The target is the bacterial ribonuclease VapC.

Target sequence: MIIADTGFWLALANRRDRWHQAATAWLTQPTEGLITTWPVATETCHLLLSRVGEHAQQAFIHSLRDGAADLFAIDRSHLPRLAELMQQYSDLPMDLADASLVVLAEALGHGRILSTDERDFQTYRWKRHAPFDNQLSTSSPT

Starting binder sequence: QRDDLDDLFEEFFRRFIRRLRRAGIDPFSDDDDDRNFFDFLFTLIRYRLLNILRNRGYDDEEIRRILAEFREYVFEEFRRRRRQ

All structures and binding effects described here are predicted by computation, and none has been measured.

## Valine at position 44

What does L44->V do in the binder's second helix?

It is predicted to be strongly deleterious. In the parent sequence, the best design so far, L44 rests against A59 and S63 on a target helix. With valine, the calculation finds no reliable placement for the binder. Valine is shorter and branches next to the backbone, so it may both fall short of this surface and suit the helix less well.

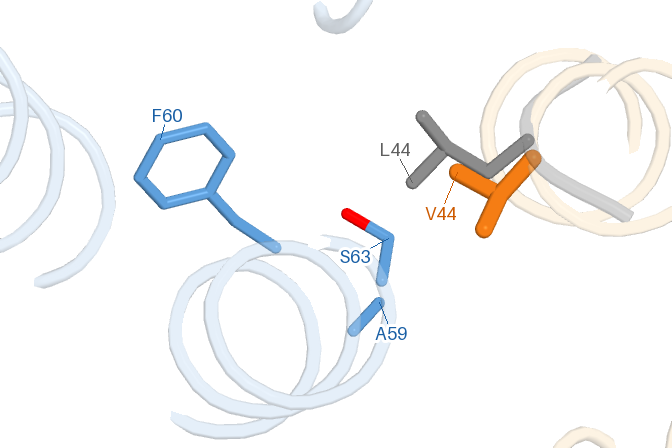
L44->V is overlaid on the parent's pose near target A59, F60 and S63, with the old side chain gray, the new one orange and target residues blue. The close-ups each come from a single predicted structure, whose polar contacts are dashed; the text follows the consensus of the predictions, so the two can differ.

## Methionine at position 43

How does the neighboring edit T43->M fare?

This mutant scores below the parent sequence. T43 lies against target L27, whereas the longer methionine meets T28 instead. Binder Y47 gains a hydrogen bond to the backbone of target E32, and binder R54 moves its hydrogen bond from the backbone of target P30 to that of T31. The new arrangement apparently does not make up for the contacts it replaces.

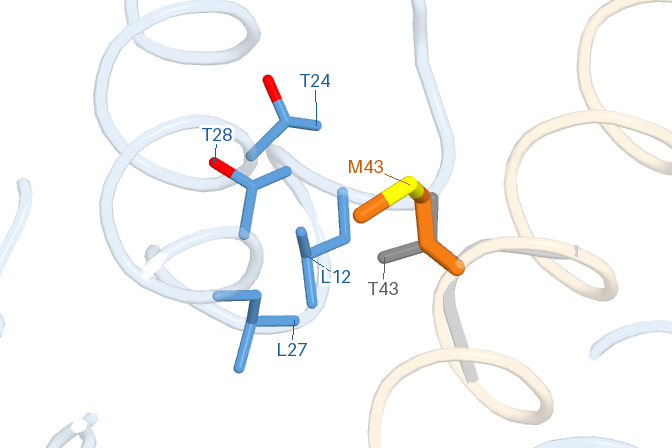
T43->M is shown with target L12, T24, L27 and T28.

## Positions 23, 37 and 41

What comes of the hydrophobic exchanges A23->L/F37->I/L41->F?

The calculation strongly disfavors them and cannot dock the mutant with confidence. In the parent sequence, A23 in the first helix touches target H55. In the second, F37 lies against target H55 and A56, and L41 only grazes target A59. Added bulk at 23 or 41 could crowd this target helix, or the ring at 37 could be missed, but the effects cannot be separated.

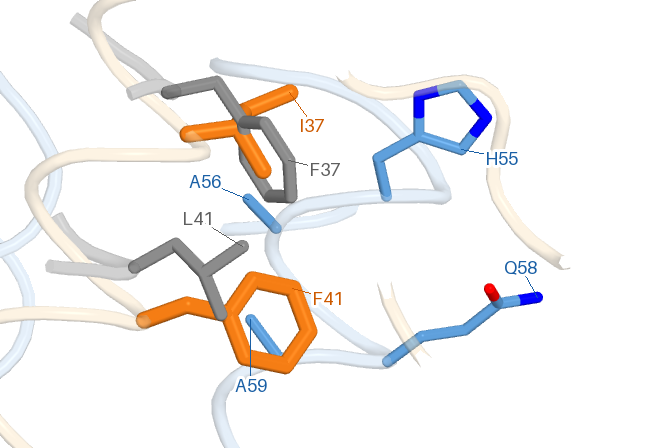
F37->I/L41->F appears beside target H55, A56, Q58 and A59.

## Methionine at position 44

How does a longer, more flexible side chain perform in L44->M?

It scores far below the parent sequence. Leucine's fit against target A59 and S63 gives way to an uncertain binding arrangement. Since valine and methionine are both hydrophobic and both disfavored, this site seems to depend on leucine's particular shape.

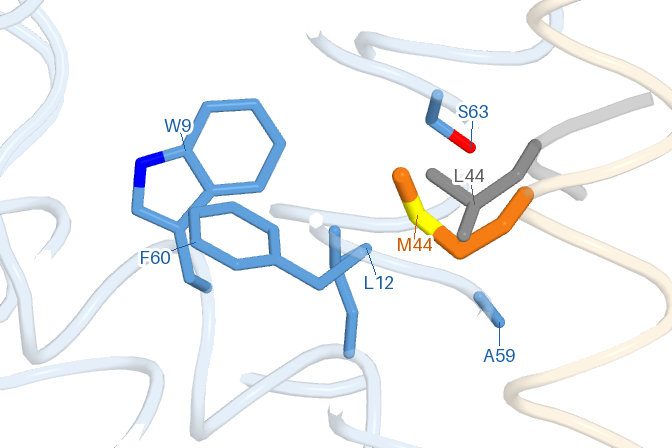
L44->M is drawn with target W9, L12, A59, F60 and S63.

## Lysine at position 47

What happens when Y47->K replaces an aromatic ring in the second helix?

The edit is predicted to be strongly beneficial, and this mutant becomes the parent sequence. Tyrosine contacts target L27, L34 and A68. Lysine gives up L34, keeps the others and adds a hydrogen bond to the backbone of L27. Its hydrocarbon stem can lie along nonpolar residues while its amine reaches a backbone carbonyl, which may explain the fit.

Elsewhere, binder T43 meets target T24, binder N51 hydrogen-bonds to the backbone of target G67, and binder R64 reaches target P30, although binder D39 stops packing against target R15. Part of the benefit may come from this wider adjustment.

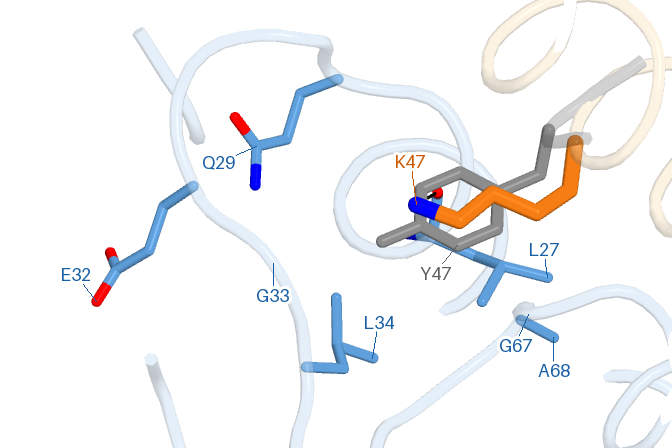
Y47->K is shown among target residues including L27, L34, G67 and A68.

## Glutamate at position 32

Does D32->E, which keeps the charge but lengthens the side chain, make a difference?

Yes, it is predicted to be highly deleterious. In the current parent sequence, D32 in the second helix forms salt bridges with R15 and R16 on a target loop and also leans on R16. The mutant has no dependable pose, suggesting that the acid must sit at the distance from the backbone that aspartate provides.

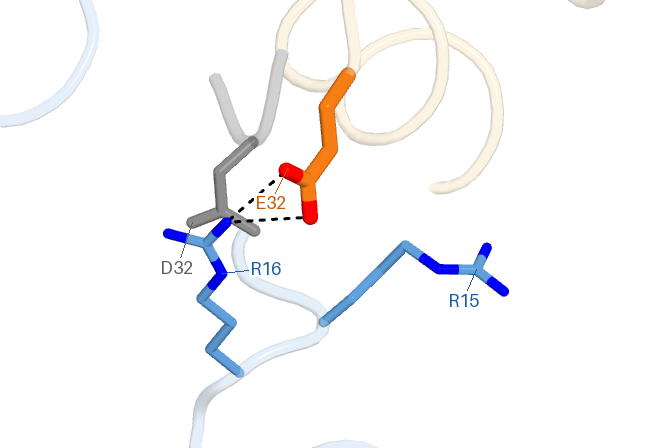
D32->E appears with target R15 and R16.

## Glutamine at position 32

What about the uncharged replacement D32->Q?

This too scores far below the parent sequence, with no convincing complex. Glutamine cannot form aspartate's salt bridges to target R15 and R16. It also shares glutamate's extra length, so the lost charge need not be the whole explanation.

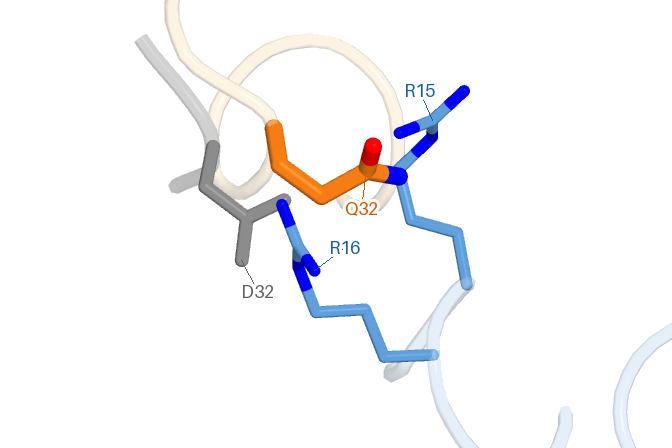
D32->Q is superimposed on the parent's pose beside target R15 and R16.

## Asparagine at position 60

What is the effect of D60->N in the third helix?

The calculation favors it, and it is carried forward. D60 touches target P30, while the similarly sized but uncharged asparagine touches T31 as well. An amide may be easier to settle against this loop than a charged group that prefers water. Farther away, binder D39 regains its packing against target R15, while binder R19 loses its hydrogen bond to target H62 and binder D32 its salt bridge to target R15.

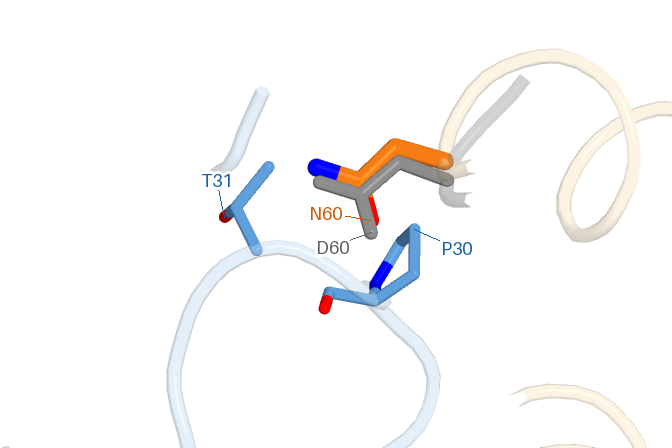
D60->N is drawn next to target P30 and T31.

## Positions 40, 41 and 63

How does F40->M/L41->F/I63->L compare with the parent sequence?

It scores far lower, and its position on the target is unresolved. Before the edits, F40 nestles against target L12, A13 and A56, L41 brushes target A59, and I63 in the third helix meets target P30. Losing a ring that spans separate target helices is a plausible cause. However, L41->F also appears in an earlier strongly disfavored mutant, and none of these edits is tested alone.

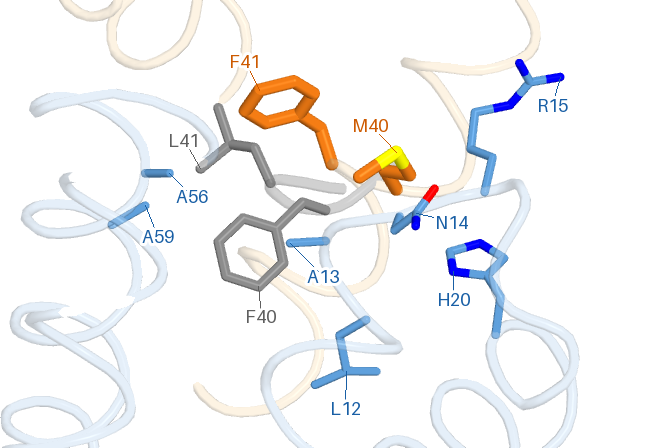
F40->M/L41->F is overlaid on the parent's pose near target residues including L12, A13, A56 and A59.

## Glutamate at position 48

What follows from reversing a charge in the second helix with R48->E?

The reversal is strongly disfavored by the calculation. R48 forms a salt bridge with target D66, despite lying near the positive target R65. Glutamate hydrogen-bonds to target S63 and contacts D66 and A68, but it puts a negative charge beside D66, probably turning attraction into repulsion.

The binder's first helix gains contacts with target H62 and D66. Meanwhile, binder R35 and T43 lose their packing against target R15 and T24, respectively, and binder K47 loses its hydrogen bond to target L27.

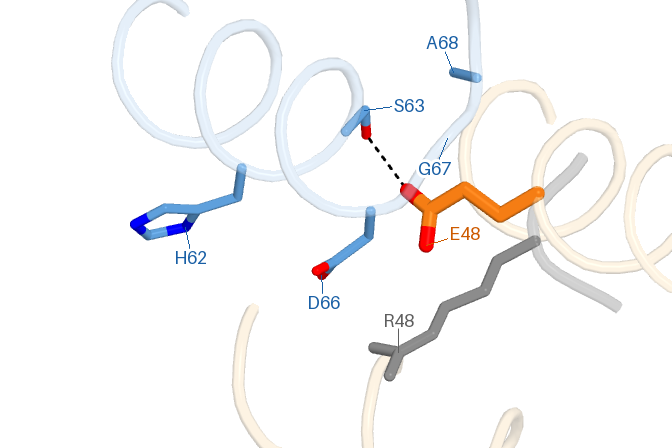
R48->E is shown with target H62, S63, D66, G67 and A68.

## Positions 36, 54 and 79

Where does N36->D/R54->K/R79->A leave the design?

The combination is predicted to be beneficial, and all three edits enter the parent sequence. In the second helix, D36 keeps asparagine's packing against target R15 and its hydrogen bond to that residue's backbone, and adds a salt bridge. K54 retains the hydrogen bond to the backbone of target P30 but loses arginine's packing there. Position 79, in the third helix, has no lasting target contact in either form.

Around target R15, binder D32 recovers its salt bridge and the like charge of binder R35 is no longer close. Binder D39 trades its salt bridge there for a hydrogen bond to target H20. Better charge matching is a reasonable explanation, though no mutant isolates N36->D.

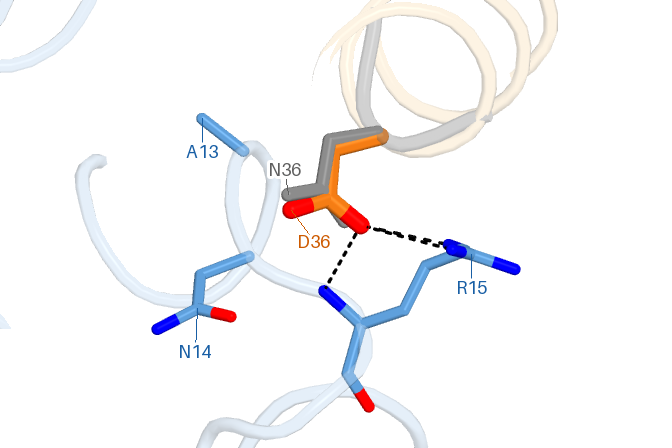
N36->D appears beside target A13, N14 and R15.

## Positions 35, 51 and 59

What does the calculation make of R35->Q/N51->V/D59->T?

It strongly disfavors this mutant and settles on no clear binding mode. In the parent sequence, R35 lies against target R15, N51 hydrogen-bonds to the backbone of target G67, and D59 sits in a binder loop without persistent target contact. Valine's side chain cannot make that hydrogen bond, but this mutant alone does not show which edit matters.

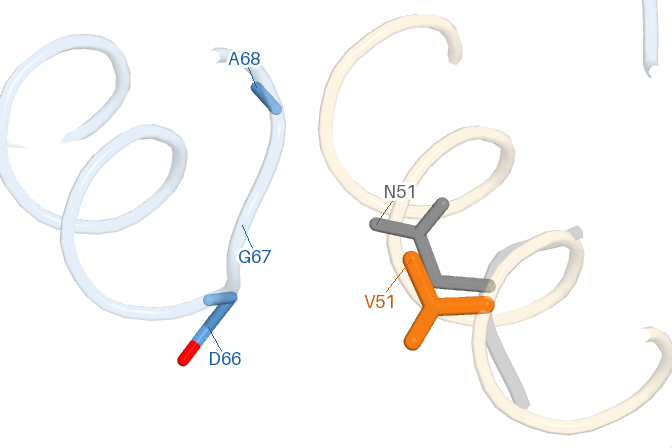
N51->V is placed on the parent's pose near target D66, G67 and A68.

## Glutamine at position 35

What does R35->Q do by itself?

Alone, it is also predicted to be strongly deleterious, again without a trustworthy pose. It could therefore account for the previous result, leaving the effects of N51->V and D59->T unknown. Arginine's long side chain and flat tip may pack against target R15 in a way glutamine cannot match, even though both arginines are positive.

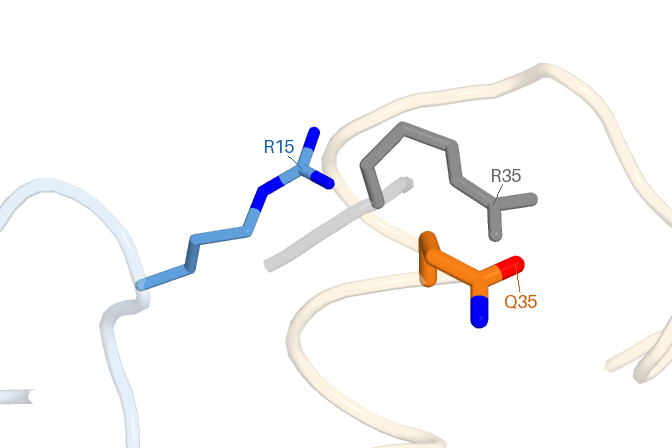
R35->Q is drawn with target R15.

## Methionine at position 16

Does F16->M in the first helix change the prediction?

It does: the mutant scores far below the parent sequence and cannot be placed reliably. F16 has no consistent contact with the target, so the interface contacts do not explain this. The ring may help hold the binder's own helices together.

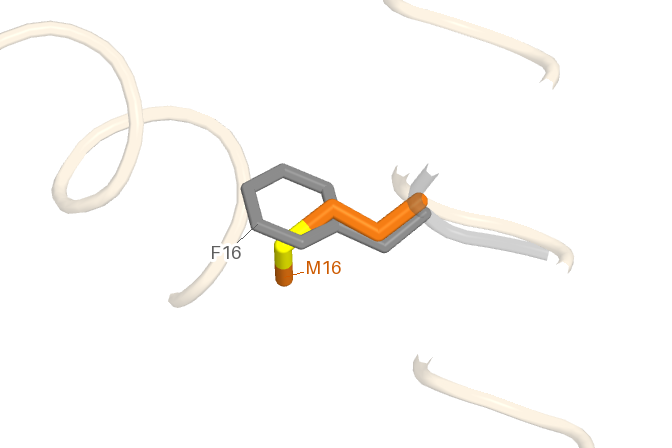
F16->M is overlaid on the parent's pose, with no target residue close enough to draw.

## Asparagine at position 6

How does the first helix respond to losing a charge through D6->N?

The edit is predicted to be neutral, and the parent sequence stays as it is. Neither aspartate nor asparagine engages the target steadily here, which fits the lack of a clear effect.

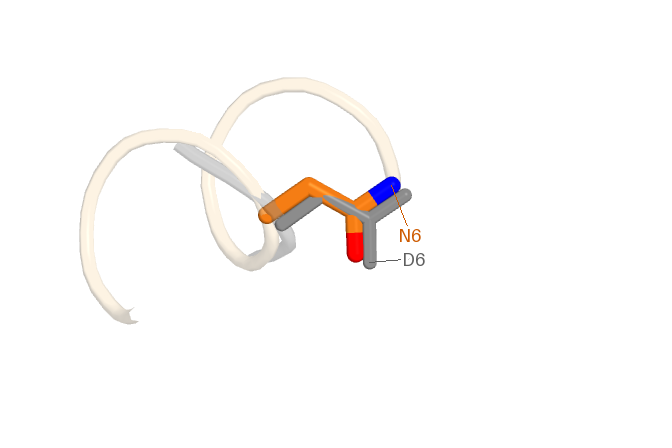
D6->N is shown with no target residue within drawing distance.

## Glutamate at position 32, alongside D36

How does D32->E fare now that the binder carries D36?

Once more it is strongly disfavored, and the complex is uncertain. In this parent sequence, D32 makes salt bridges with target R15 and R16, and its backbone hydrogen-bonds to target R15. The same outcome in both backgrounds strengthens the inference that side-chain length matters here.

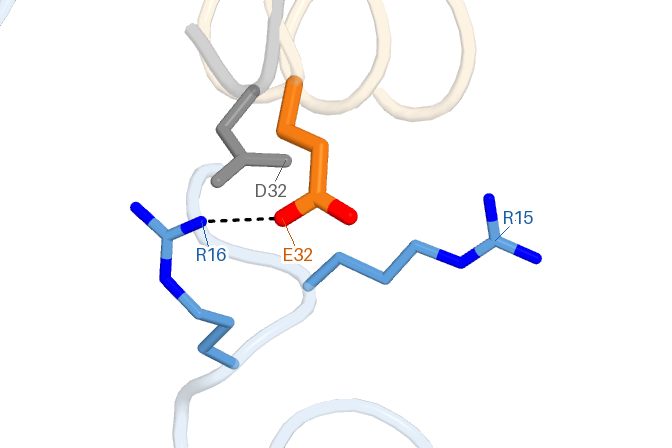
D32->E is pictured beside target R15 and R16.

## Isoleucine at position 48

What does a hydrophobic side chain bring in R48->I?

The mutant scores below the parent sequence. Isoleucine contacts target S63, D66, G67 and A68 but gives up arginine's salt bridge to D66, and the binder's own R15 pairs with that acid instead. Binder T43 gains contact with target L27, and binder K54 shifts its hydrogen bond from target P30 to T31. Binder K47 and R64 lose their hydrogen bonds to the backbones of target L27 and T142, respectively.

Both replacements at 48 thus forfeit that position's salt bridge and the neighboring K47 hydrogen bond, and broader packing does not appear to compensate.

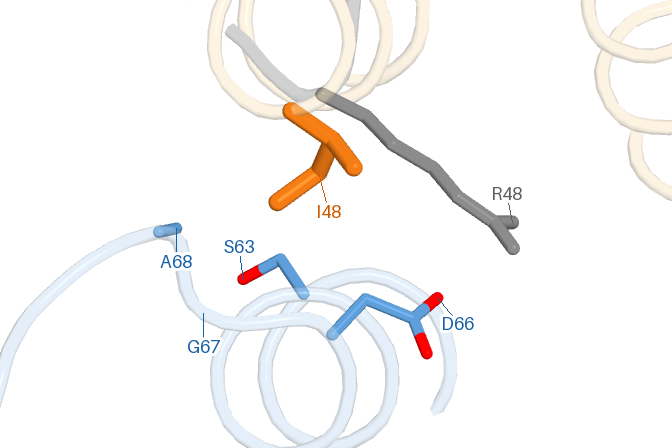
R48->I appears with target S63, D66, G67 and A68.

## Positions 35, 36 and 44

What is the combined effect of R35->K/D36->N/L44->V?

It is predicted to be highly deleterious, with no well-defined pose. The edits alter the side chain at 35 that lies against target R15, remove the charge at 36 that pairs with it, and shorten the leucine facing target A59 and S63. L44->V alone is strongly disfavored in the starting binder and may be sufficient here, though the other edits could contribute.

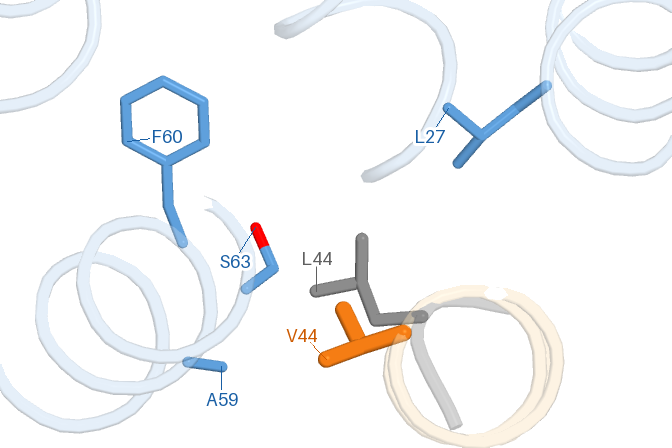
L44->V is superimposed on the parent's pose near target L27, A59, F60 and S63.

## The resulting design

The best design carries N36->D/Y47->K/R54->K/D60->N/R79->A. It scores far above the starting binder, and its interface is predicted with confidence.

Final sequence: QRDDLDDLFEEFFRRFIRRLRRAGIDPFSDDDDDRDFFDFLFTLIRKRLLNILKNRGYDNEEIRRILAEFREYVFEEFARRRRQ

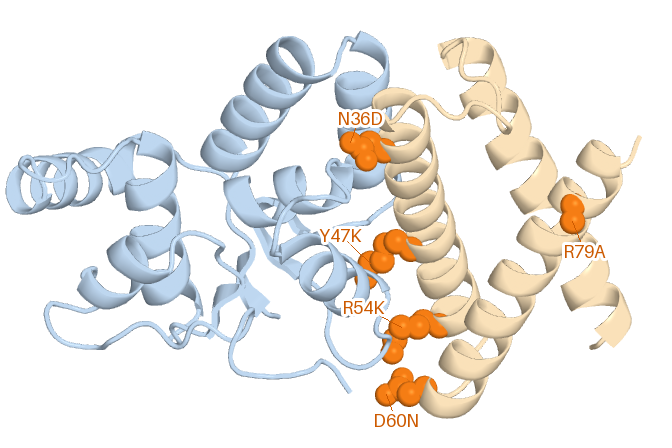
The final complex shows the target in pale blue and the binder in pale orange, with side chains that differ from the start as orange spheres.

What does VapC want from a binder?

The predictions favor an interface carried mainly by the binder's second helix, with a hydrophobic center and polar contacts on either side. In the center, F37, F40 and L44 cover target L12, A13, H55, A56, A59 and S63. Leucine at 44 is preferred to valine or methionine, while the evidence for the phenylalanines comes only from contacts and combined edits.

Facing target R15 and R16, the calculation favors aspartate at 32, arginine at 35 and probably aspartate at 36. On the other side, it favors lysine at 47 to reach the backbone of target L27 and arginine at 48 to pair with target D66. In the third helix, asparagine at 60 suits target P30 and T31 better than aspartate does.

The predictions argue against lengthening the side chain at 32, putting glutamine at 35, and placing glutamate or isoleucine at 48. They also disfavor methionine in place of T43 or F16, even though F16 makes no steady contact with the target.